Editing a nanobody against an IS110-like transposase domain

The target is the Transposase IS110-like N-terminal domain-containing protein from Bacillota: MEILIERCCGLDVHKKSITACIITPKGKEIRSFETLTRRLVDLVDWIKSERCSHVAMESTGDYWKPIYNLLELEDVKPIVVNAQHIKAVPGEKRM

The starting binder is this nanobody, numbered sequentially along its chain: QVQLQESGGGLVQAGGSLRLSCAASGRTDSIIIEGWFRQAPGKEREFVAAVTSGSGGTYYADSVKGRFTISRDNAKNTVFLQMNSLKPEDTAVYYCAGLVFDLDYGSPPLDRYWGKGTQVTVSS

Every structure and effect reported here is a computed prediction, not a measurement.

Q: Is the binder predicted to bind better with Ile32→Leu and Phe101→Tyr?

A: No, far worse. The binder's Ile32, in CDR1, rests against target Ile79, while its Phe101, in CDR3, covers target Gly10, Leu11, Ala56, Met57 and Val81. The candidate has no reliable placement. A hydroxyl may sit poorly on that nonpolar patch, but the edits cannot be judged separately here.

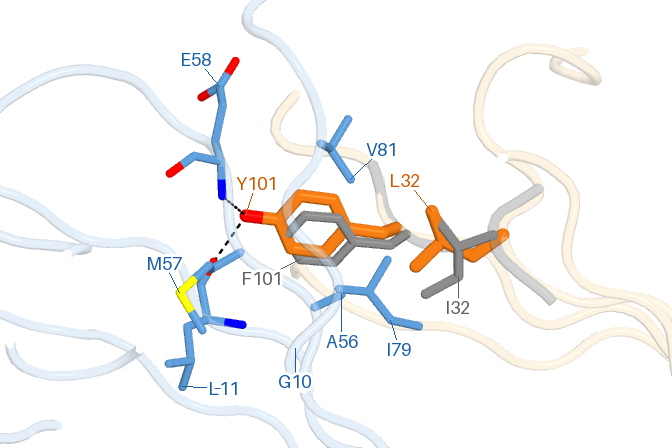
Phe101→Tyr and Ile32→Leu near target Ala56, Ile79 and Val81, with old side chains gray, new ones orange and target residues blue. Throughout, dashed lines are the polar contacts of just the one model drawn; the description keeps to bonds found in a majority of the models.

Q: If the binder carried Ile32→Leu and Phe101→Met, would its predicted binding get stronger?

A: No, it would weaken greatly, and the docking is again uncertain. Methionine keeps binder position 101 nonpolar but trades a flat ring for a flexible chain. Either that or the recurring Leu32 could be responsible.

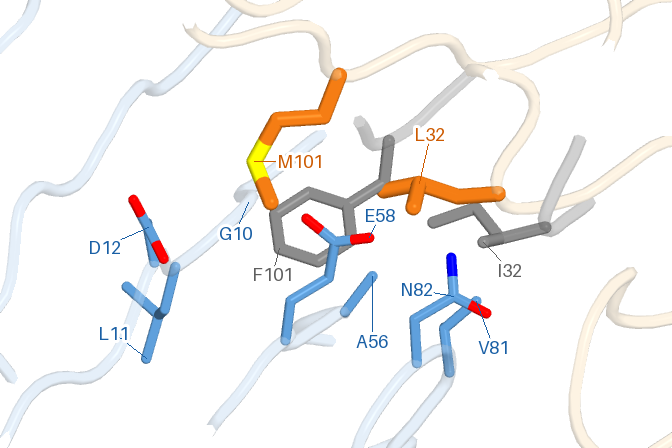
Phe101→Met and Ile32→Leu beside target Gly10, Ala56 and Val81.

Q: Would the Leu99→Ile variant be expected to bind better or worse than the running best?

A: Neither; about the same. This CDR3 side chain moves from target Cys8 to Ile5, and the binder's framework Phe47 loses target Leu4. One hydrophobic contact seems to stand in for another, and the edit is not kept.

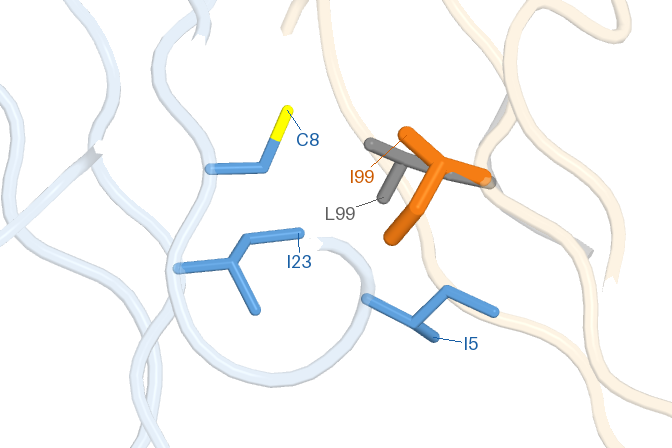
Leu99→Ile among target Ile5, Cys8 and Ile23.

Q: Is my colleague right that Leu110→Pro with Arg112→Asp lowers predicted binding?

A: Yes, greatly, leaving no dependable pose. In the binder's CDR3, Leu110 lies against target Cys8, Cys9, Gly10, Cys21 and Ile23 and makes a backbone hydrogen bond to Lys28. The binder's Arg112 hydrogen-bonds to the backbone of target Ile5, Glu6 and Thr24. Proline constrains the loop and aspartate cannot donate arginine's hydrogen bonds, so either could be damaging.

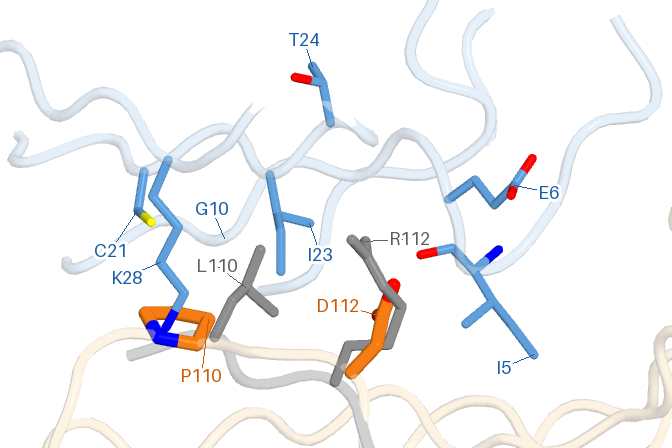
Leu110→Pro and Arg112→Asp, overlaid on the earlier pose near target Glu6, Ile23 and Lys28.

Q: Does Leu99→Lys improve the binder's predicted binding?

A: No, it is far worse, with no trustworthy docking. The binder's Leu99 contacts target Cys8. Since isoleucine is tolerated here, the likely trouble is burying a charge in nonpolar surroundings.

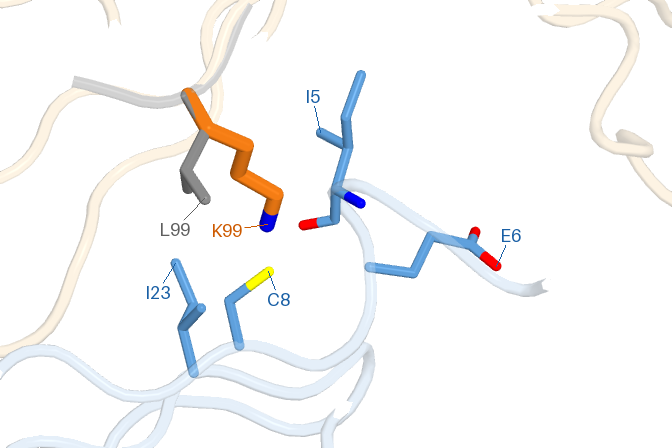
Leu99→Lys, overlaid on the earlier pose beside target Ile5, Cys8 and Ile23.

Q: With Ser107→Lys, would modelled binding get stronger?

A: No, it would stay about the same. Neither side chain at this CDR3 position holds a lasting target contact, which may be why a charge is tolerated. Elsewhere, the binder's Phe47 loses target Leu4, Ala97 loses target Ile5, and Arg112 loses its hydrogen bond to target Ile5. The edit is left behind.

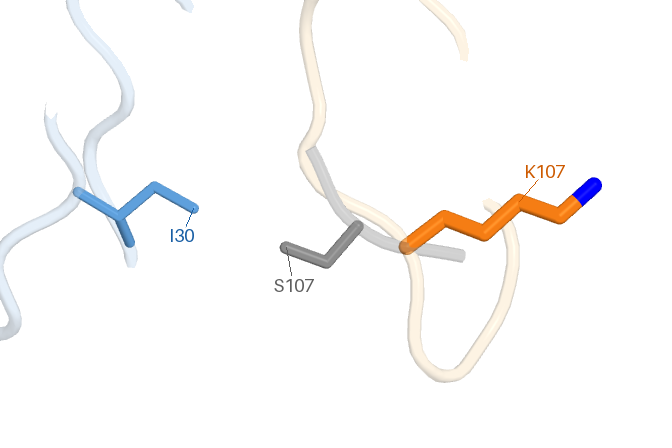
Ser107→Lys, shown with target Ile30.

Q: Would Tyr59→Leu with Ser107→Met be predicted to bind better or worse than the running best?

A: Far worse, and its position on the target is unresolved. The binder's Tyr59, in CDR2, leans on target Leu4, whereas its Ser107 has no stable partner. Losing the aromatic ring is therefore the likelier cause, though that is not isolated.

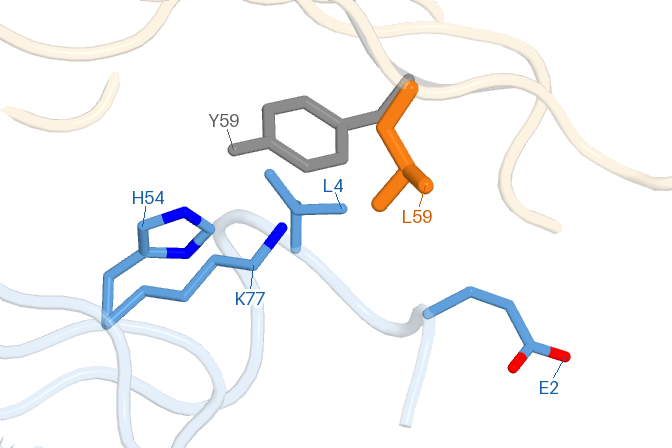
Tyr59→Leu, overlaid on the earlier pose near target Glu2, Leu4 and His54.

Q: My colleague expects Leu103→Val with Pro109→Lys to bind more poorly than the running best. Do the predictions agree?

A: No, they favor stronger binding, and this candidate becomes the running best. In the binder's CDR3, the smaller Val103 keeps leucine's contacts with target Asp12 and Glu58, while Lys109 gives up proline's contact with target Cys21. The binder's Leu99 gains target Ile23 and its Pro108 gains target Gly10. The loop may be seated better, despite binder Asp102 approaching the like-charged target Glu58. Neither edit can take sole credit.

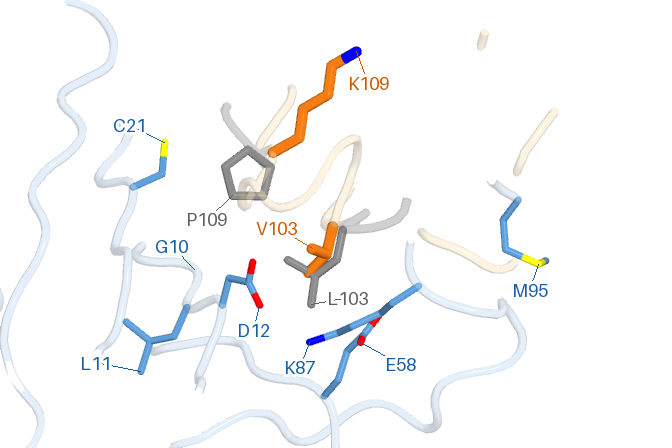
Leu103→Val and Pro109→Lys near target Asp12, Cys21 and Glu58.

Q: Is binding predicted to improve with Tyr59→Phe and Arg112→Lys?

A: No, it is far worse, with no convincing pose. In the running best, the binder's Tyr59 touches target Leu4 and hydrogen-bonds to His54, a bond phenylalanine cannot make. Lysine keeps the charge at binder position 112 but lacks the branched guanidinium group that bridges target Ile5, Glu6 and Thr24. Either loss might matter.

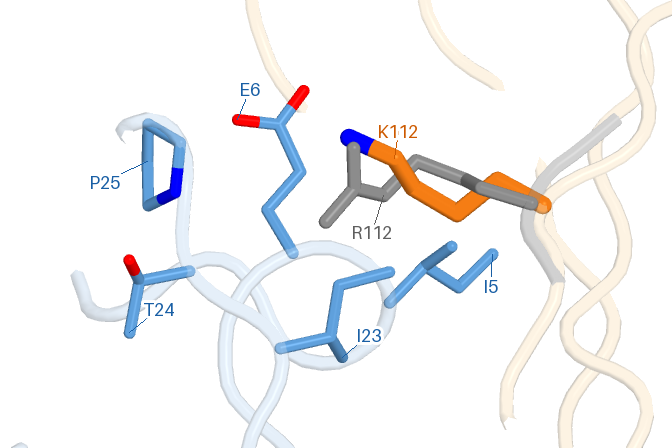
Arg112→Lys beside target Ile5, Glu6 and Thr24.

Q: If the binder carried Tyr59→Leu and Val103→Glu, would its computed binding strengthen?

A: No, it would weaken sharply, and the pose becomes unreliable. The binder's Leu59 lacks the ring and hydroxyl that meet target Leu4 and His54. Its Glu103 would bring negative charge beside target Asp12 and Glu58, so repulsion is another plausible cause.

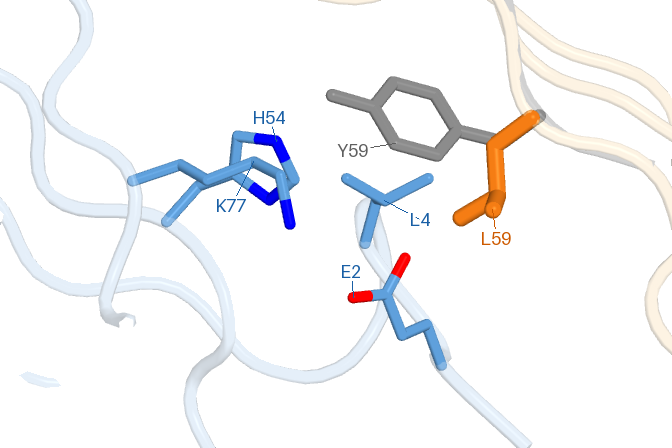
Tyr59→Leu, overlaid on the earlier pose with target Leu4, His54 and Lys77.

Q: Would Leu99→Ile with Leu110→His come out better or worse in predicted binding?

A: Far worse than the running best, without a settled placement. The binder's Leu99 now spans target Ile5, Cys8 and Ile23, and its Leu110 lies on target Cys9, Gly10, Cys21 and Ile23. Ile99 alone is neutral in the starting design, which casts suspicion on histidine's polar ring in this hydrophobic spot.

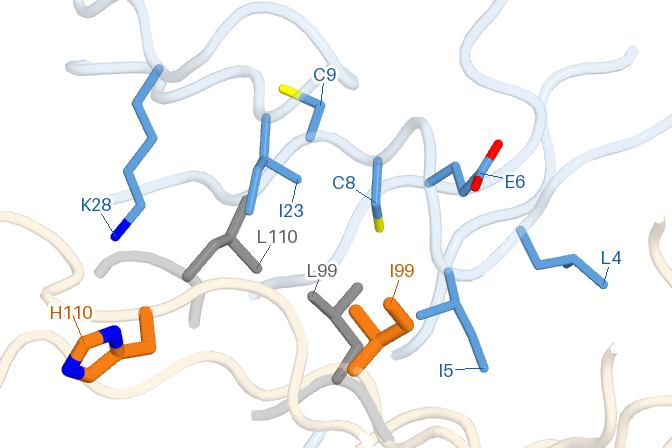
Leu110→His and Leu99→Ile, overlaid on the earlier pose near target Cys8, Cys9 and Ile23.

Q: Is it true, as my colleague thinks, that Ile32→Leu alone weakens predicted binding?

A: Yes, by a wide margin. The binder's Leu32 keeps target Ile79 and adds Ala56, but its Phe37 loses target Glu6 and its Leu99 loses target Ile23. Binder Asp102 also leaves target Glu58. These small shifts hardly explain so large a drop. Leu32 could thus account for the opening two outcomes, leaving Tyr101 and Met101 unjudged.

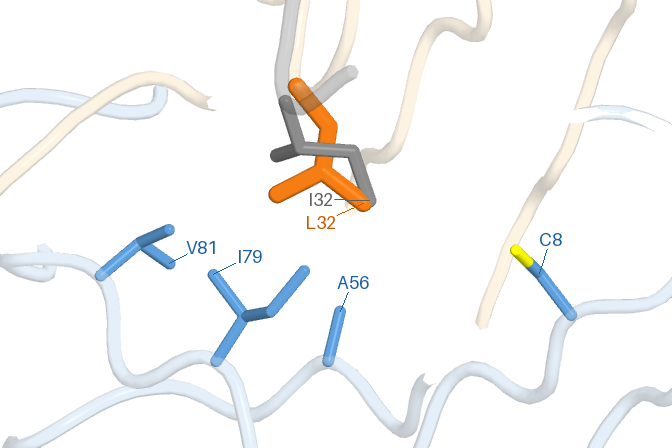
Ile32→Leu beside target Ala56, Ile79 and Val81.

Q: Does the modelled binder bind better with Pro108→Ala and Arg112→Val?

A: No, far worse, and no pose is credible. The binder's Pro108, in CDR3, nestles across two target strands, Gly10 to Asp12 and Thr19 to Cys21. Alanine offers less surface and rigidity, while valine removes the side-chain hydrogen bonding of binder Arg112. Both are plausible costs.

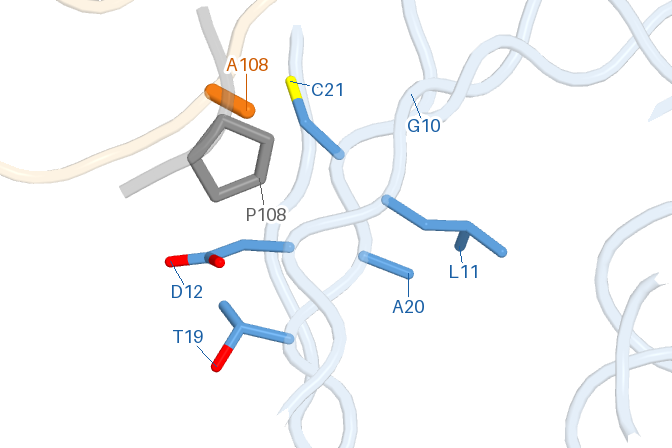
Pro108→Ala, overlaid on the earlier pose against target Gly10, Asp12 and Cys21.

Q: Given Leu99→Gly and Asp111→Glu, would predicted binding get stronger?

A: No, it would fall steeply, with the docking in doubt. Glycine removes the binder side chain lying among target Ile5, Cys8 and Ile23. Glutamate preserves the charge of the neighbouring CDR3 salt bridge, from binder Asp111 to target Lys28, but lengthens its reach. The emptied hydrophobic space seems the likelier problem.

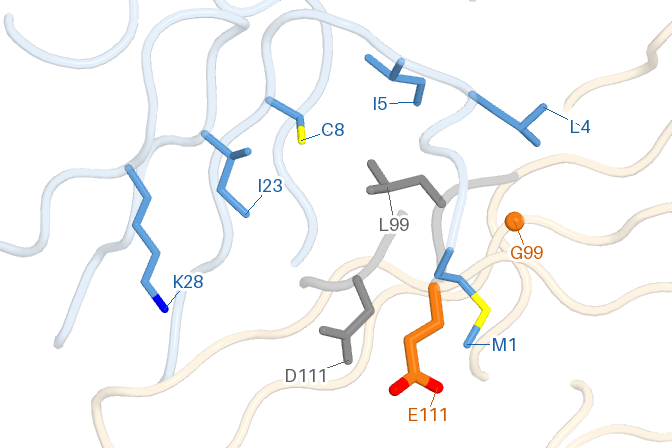
Leu99→Gly and Asp111→Glu with target Ile5, Ile23 and Lys28.

Q: Would Gly35→Arg with Tyr59→Val be expected to bind better or worse than the running best?

A: Far worse, with no secure placement. The binder's Gly35, in CDR1, just grazes target Ile5, so a long charged side chain may crowd that spot. Valine at binder position 59 also forfeits the ring that meets target Leu4 and His54. The effects cannot be separated.

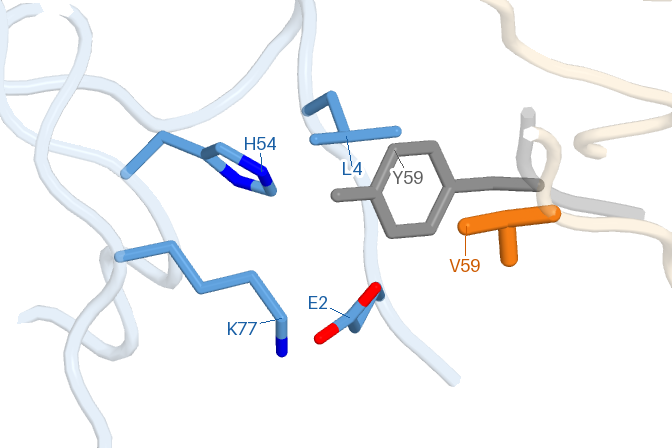
Tyr59→Val, overlaid on the earlier pose near target Leu4 and His54.

Q: My colleague suspects that Ile33→Asn with Tyr105→Asn lowers predicted binding. What is your opinion?

A: It is predicted to bind more strongly, and becomes the running best. The binder's Asn33, in CDR1, keeps target Leu4 and Ile5 but releases Ile79. Its Asn105, in CDR3, drops tyrosine's faint contact with target Arg94. Binder Leu99 gains target Leu4 and binder Leu110 regains target Cys8, while binder Phe47 and Tyr59 come away from target Leu4 and His54, respectively. Binder Asp102 also leaves target Glu58. Closer CDR3 packing and less repulsion may explain the gain, but neither edit is isolated.

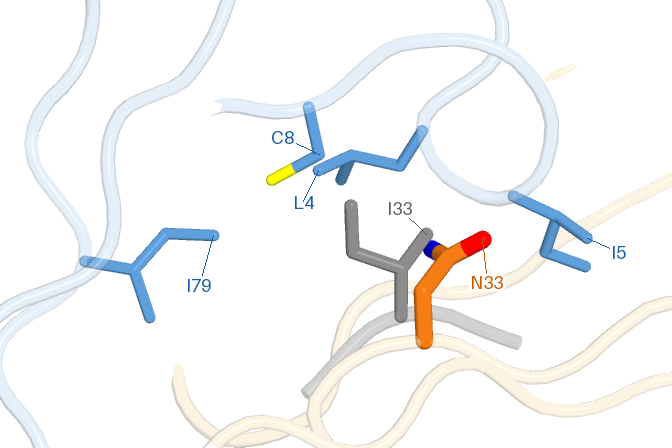
Ile33→Asn near target Leu4, Ile5 and Ile79.

Q: Is the binder predicted to do better with Thr52→Glu and Leu110→Phe?

A: No, far worse. In the binder's CDR2, Thr52 only brushes target Leu4 and Ile79, whereas Glu52 hydrogen-bonds to target His54 and forms a salt bridge with Lys77. The binder's Phe110 gains target Gly10 but loses Cys21 and the backbone bond to Lys28. The pose shifts, pulling binder Leu99 off target Leu4 and Ile23, and binder Pro108 off target Leu11. The bulky ring may pry CDR3 loose, or the new polar bonds may tug the binder aside.

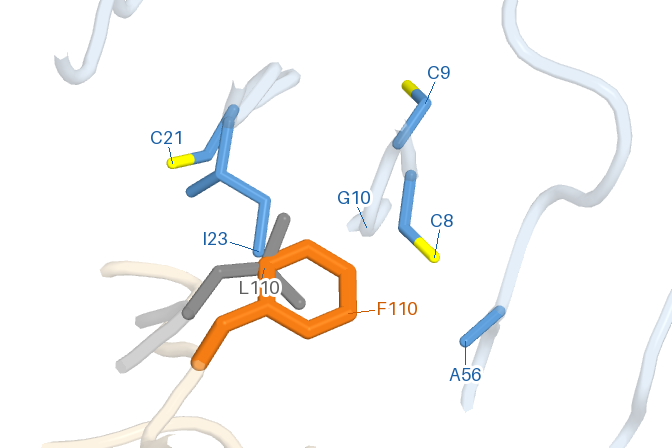
Leu110→Phe among target Cys8, Gly10, Cys21 and Ile23.

Q: If the binder carried Tyr59→Phe alone, would its predicted binding get stronger?

A: Yes, and the edit is carried forward. By now the binder's Tyr59 only skims target Met1, His54 and Lys77. Phe59 settles against target Glu2 and Ile3, although binder Ile32 loses target Ile79. With no hydrogen bond left to preserve, a plain ring apparently suits the target's N-terminal loop. This points to Lys112 as the trouble in the earlier pairing, though the background differs.

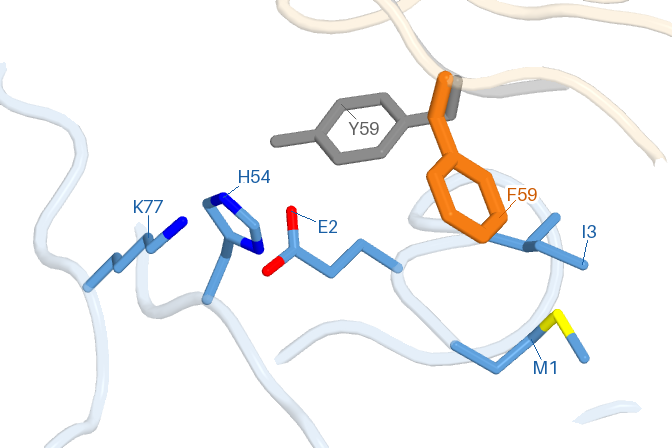
Tyr59→Phe with target Met1, Glu2, Ile3 and His54.

Q: Would Asn33→Ile with Arg112→Leu be predicted to bind better or worse than the running best?

A: Far worse, and its pose is uncertain. The binder's Asn33 touches target Leu4 and Ile5, as isoleucine does in earlier well-placed designs. The stronger suspect is Leu112, whose side chain cannot hydrogen-bond to the backbone of target Ile5, Glu6 and Thr24.

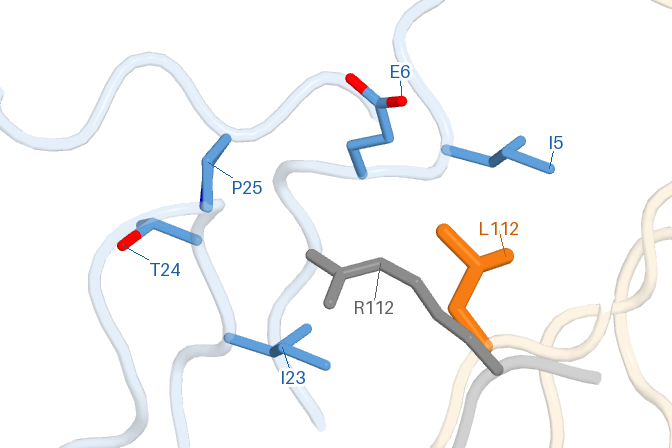
Arg112→Leu beside target Ile5, Glu6, Ile23 and Thr24.

The overall best carries Ile33→Asn, Tyr59→Phe, Leu103→Val, Tyr105→Asn and Pro109→Lys. It is predicted to bind far better than the start, with a confidently modelled interface.

Its sequence is: QVQLQESGGGLVQAGGSLRLSCAASGRTDSIINEGWFRQAPGKEREFVAAVTSGSGGTFYADSVKGRFTISRDNAKNTVFLQMNSLKPEDTAVYYCAGLVFDVDNGSPKLDRYWGKGTQVTVSS

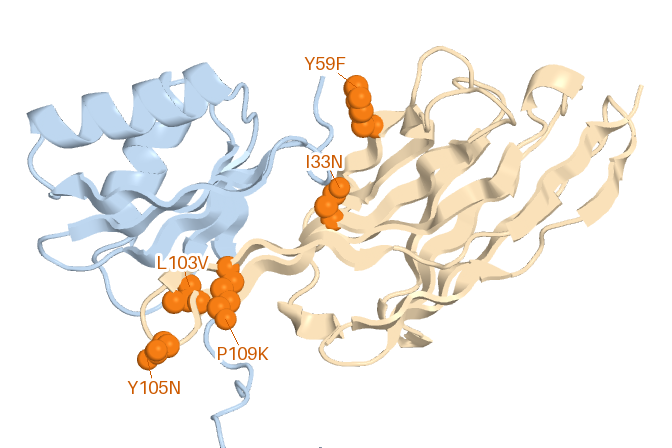
The whole final complex, with the target pale blue, the binder pale orange and side chains that differ from the start as orange spheres.

The predictions favor a binder whose CDR3 lays nonpolar side chains across the target's strands. Binder Leu99 meets target Leu4, Ile5, Cys8 and Ile23; Phe101 covers target Gly10, Ala56, Met57 and Val81; Pro108 spans two strands; and Leu110 sits on target Cys9, Cys21 and Ile23. Binder Arg112 ties down the target backbone, Asp111 pairs with target Lys28, and a small, uncharged Val103 sits by target Asp12 and Glu58. Along the target's N-terminal loop, the favored binder residues are Asn33 and the aromatic Phe37, Phe47 and Phe59.

The clearest things to avoid in the binder are lysine at 99 and leucine at 32, each far worse in the predictions on its own. Every candidate that replaces Arg112 or Leu110, or makes position 59 nonaromatic, also fares far worse, as does the one with an acid at 103. Those edits always come with a second one, so the predictions favor avoiding them on less direct evidence.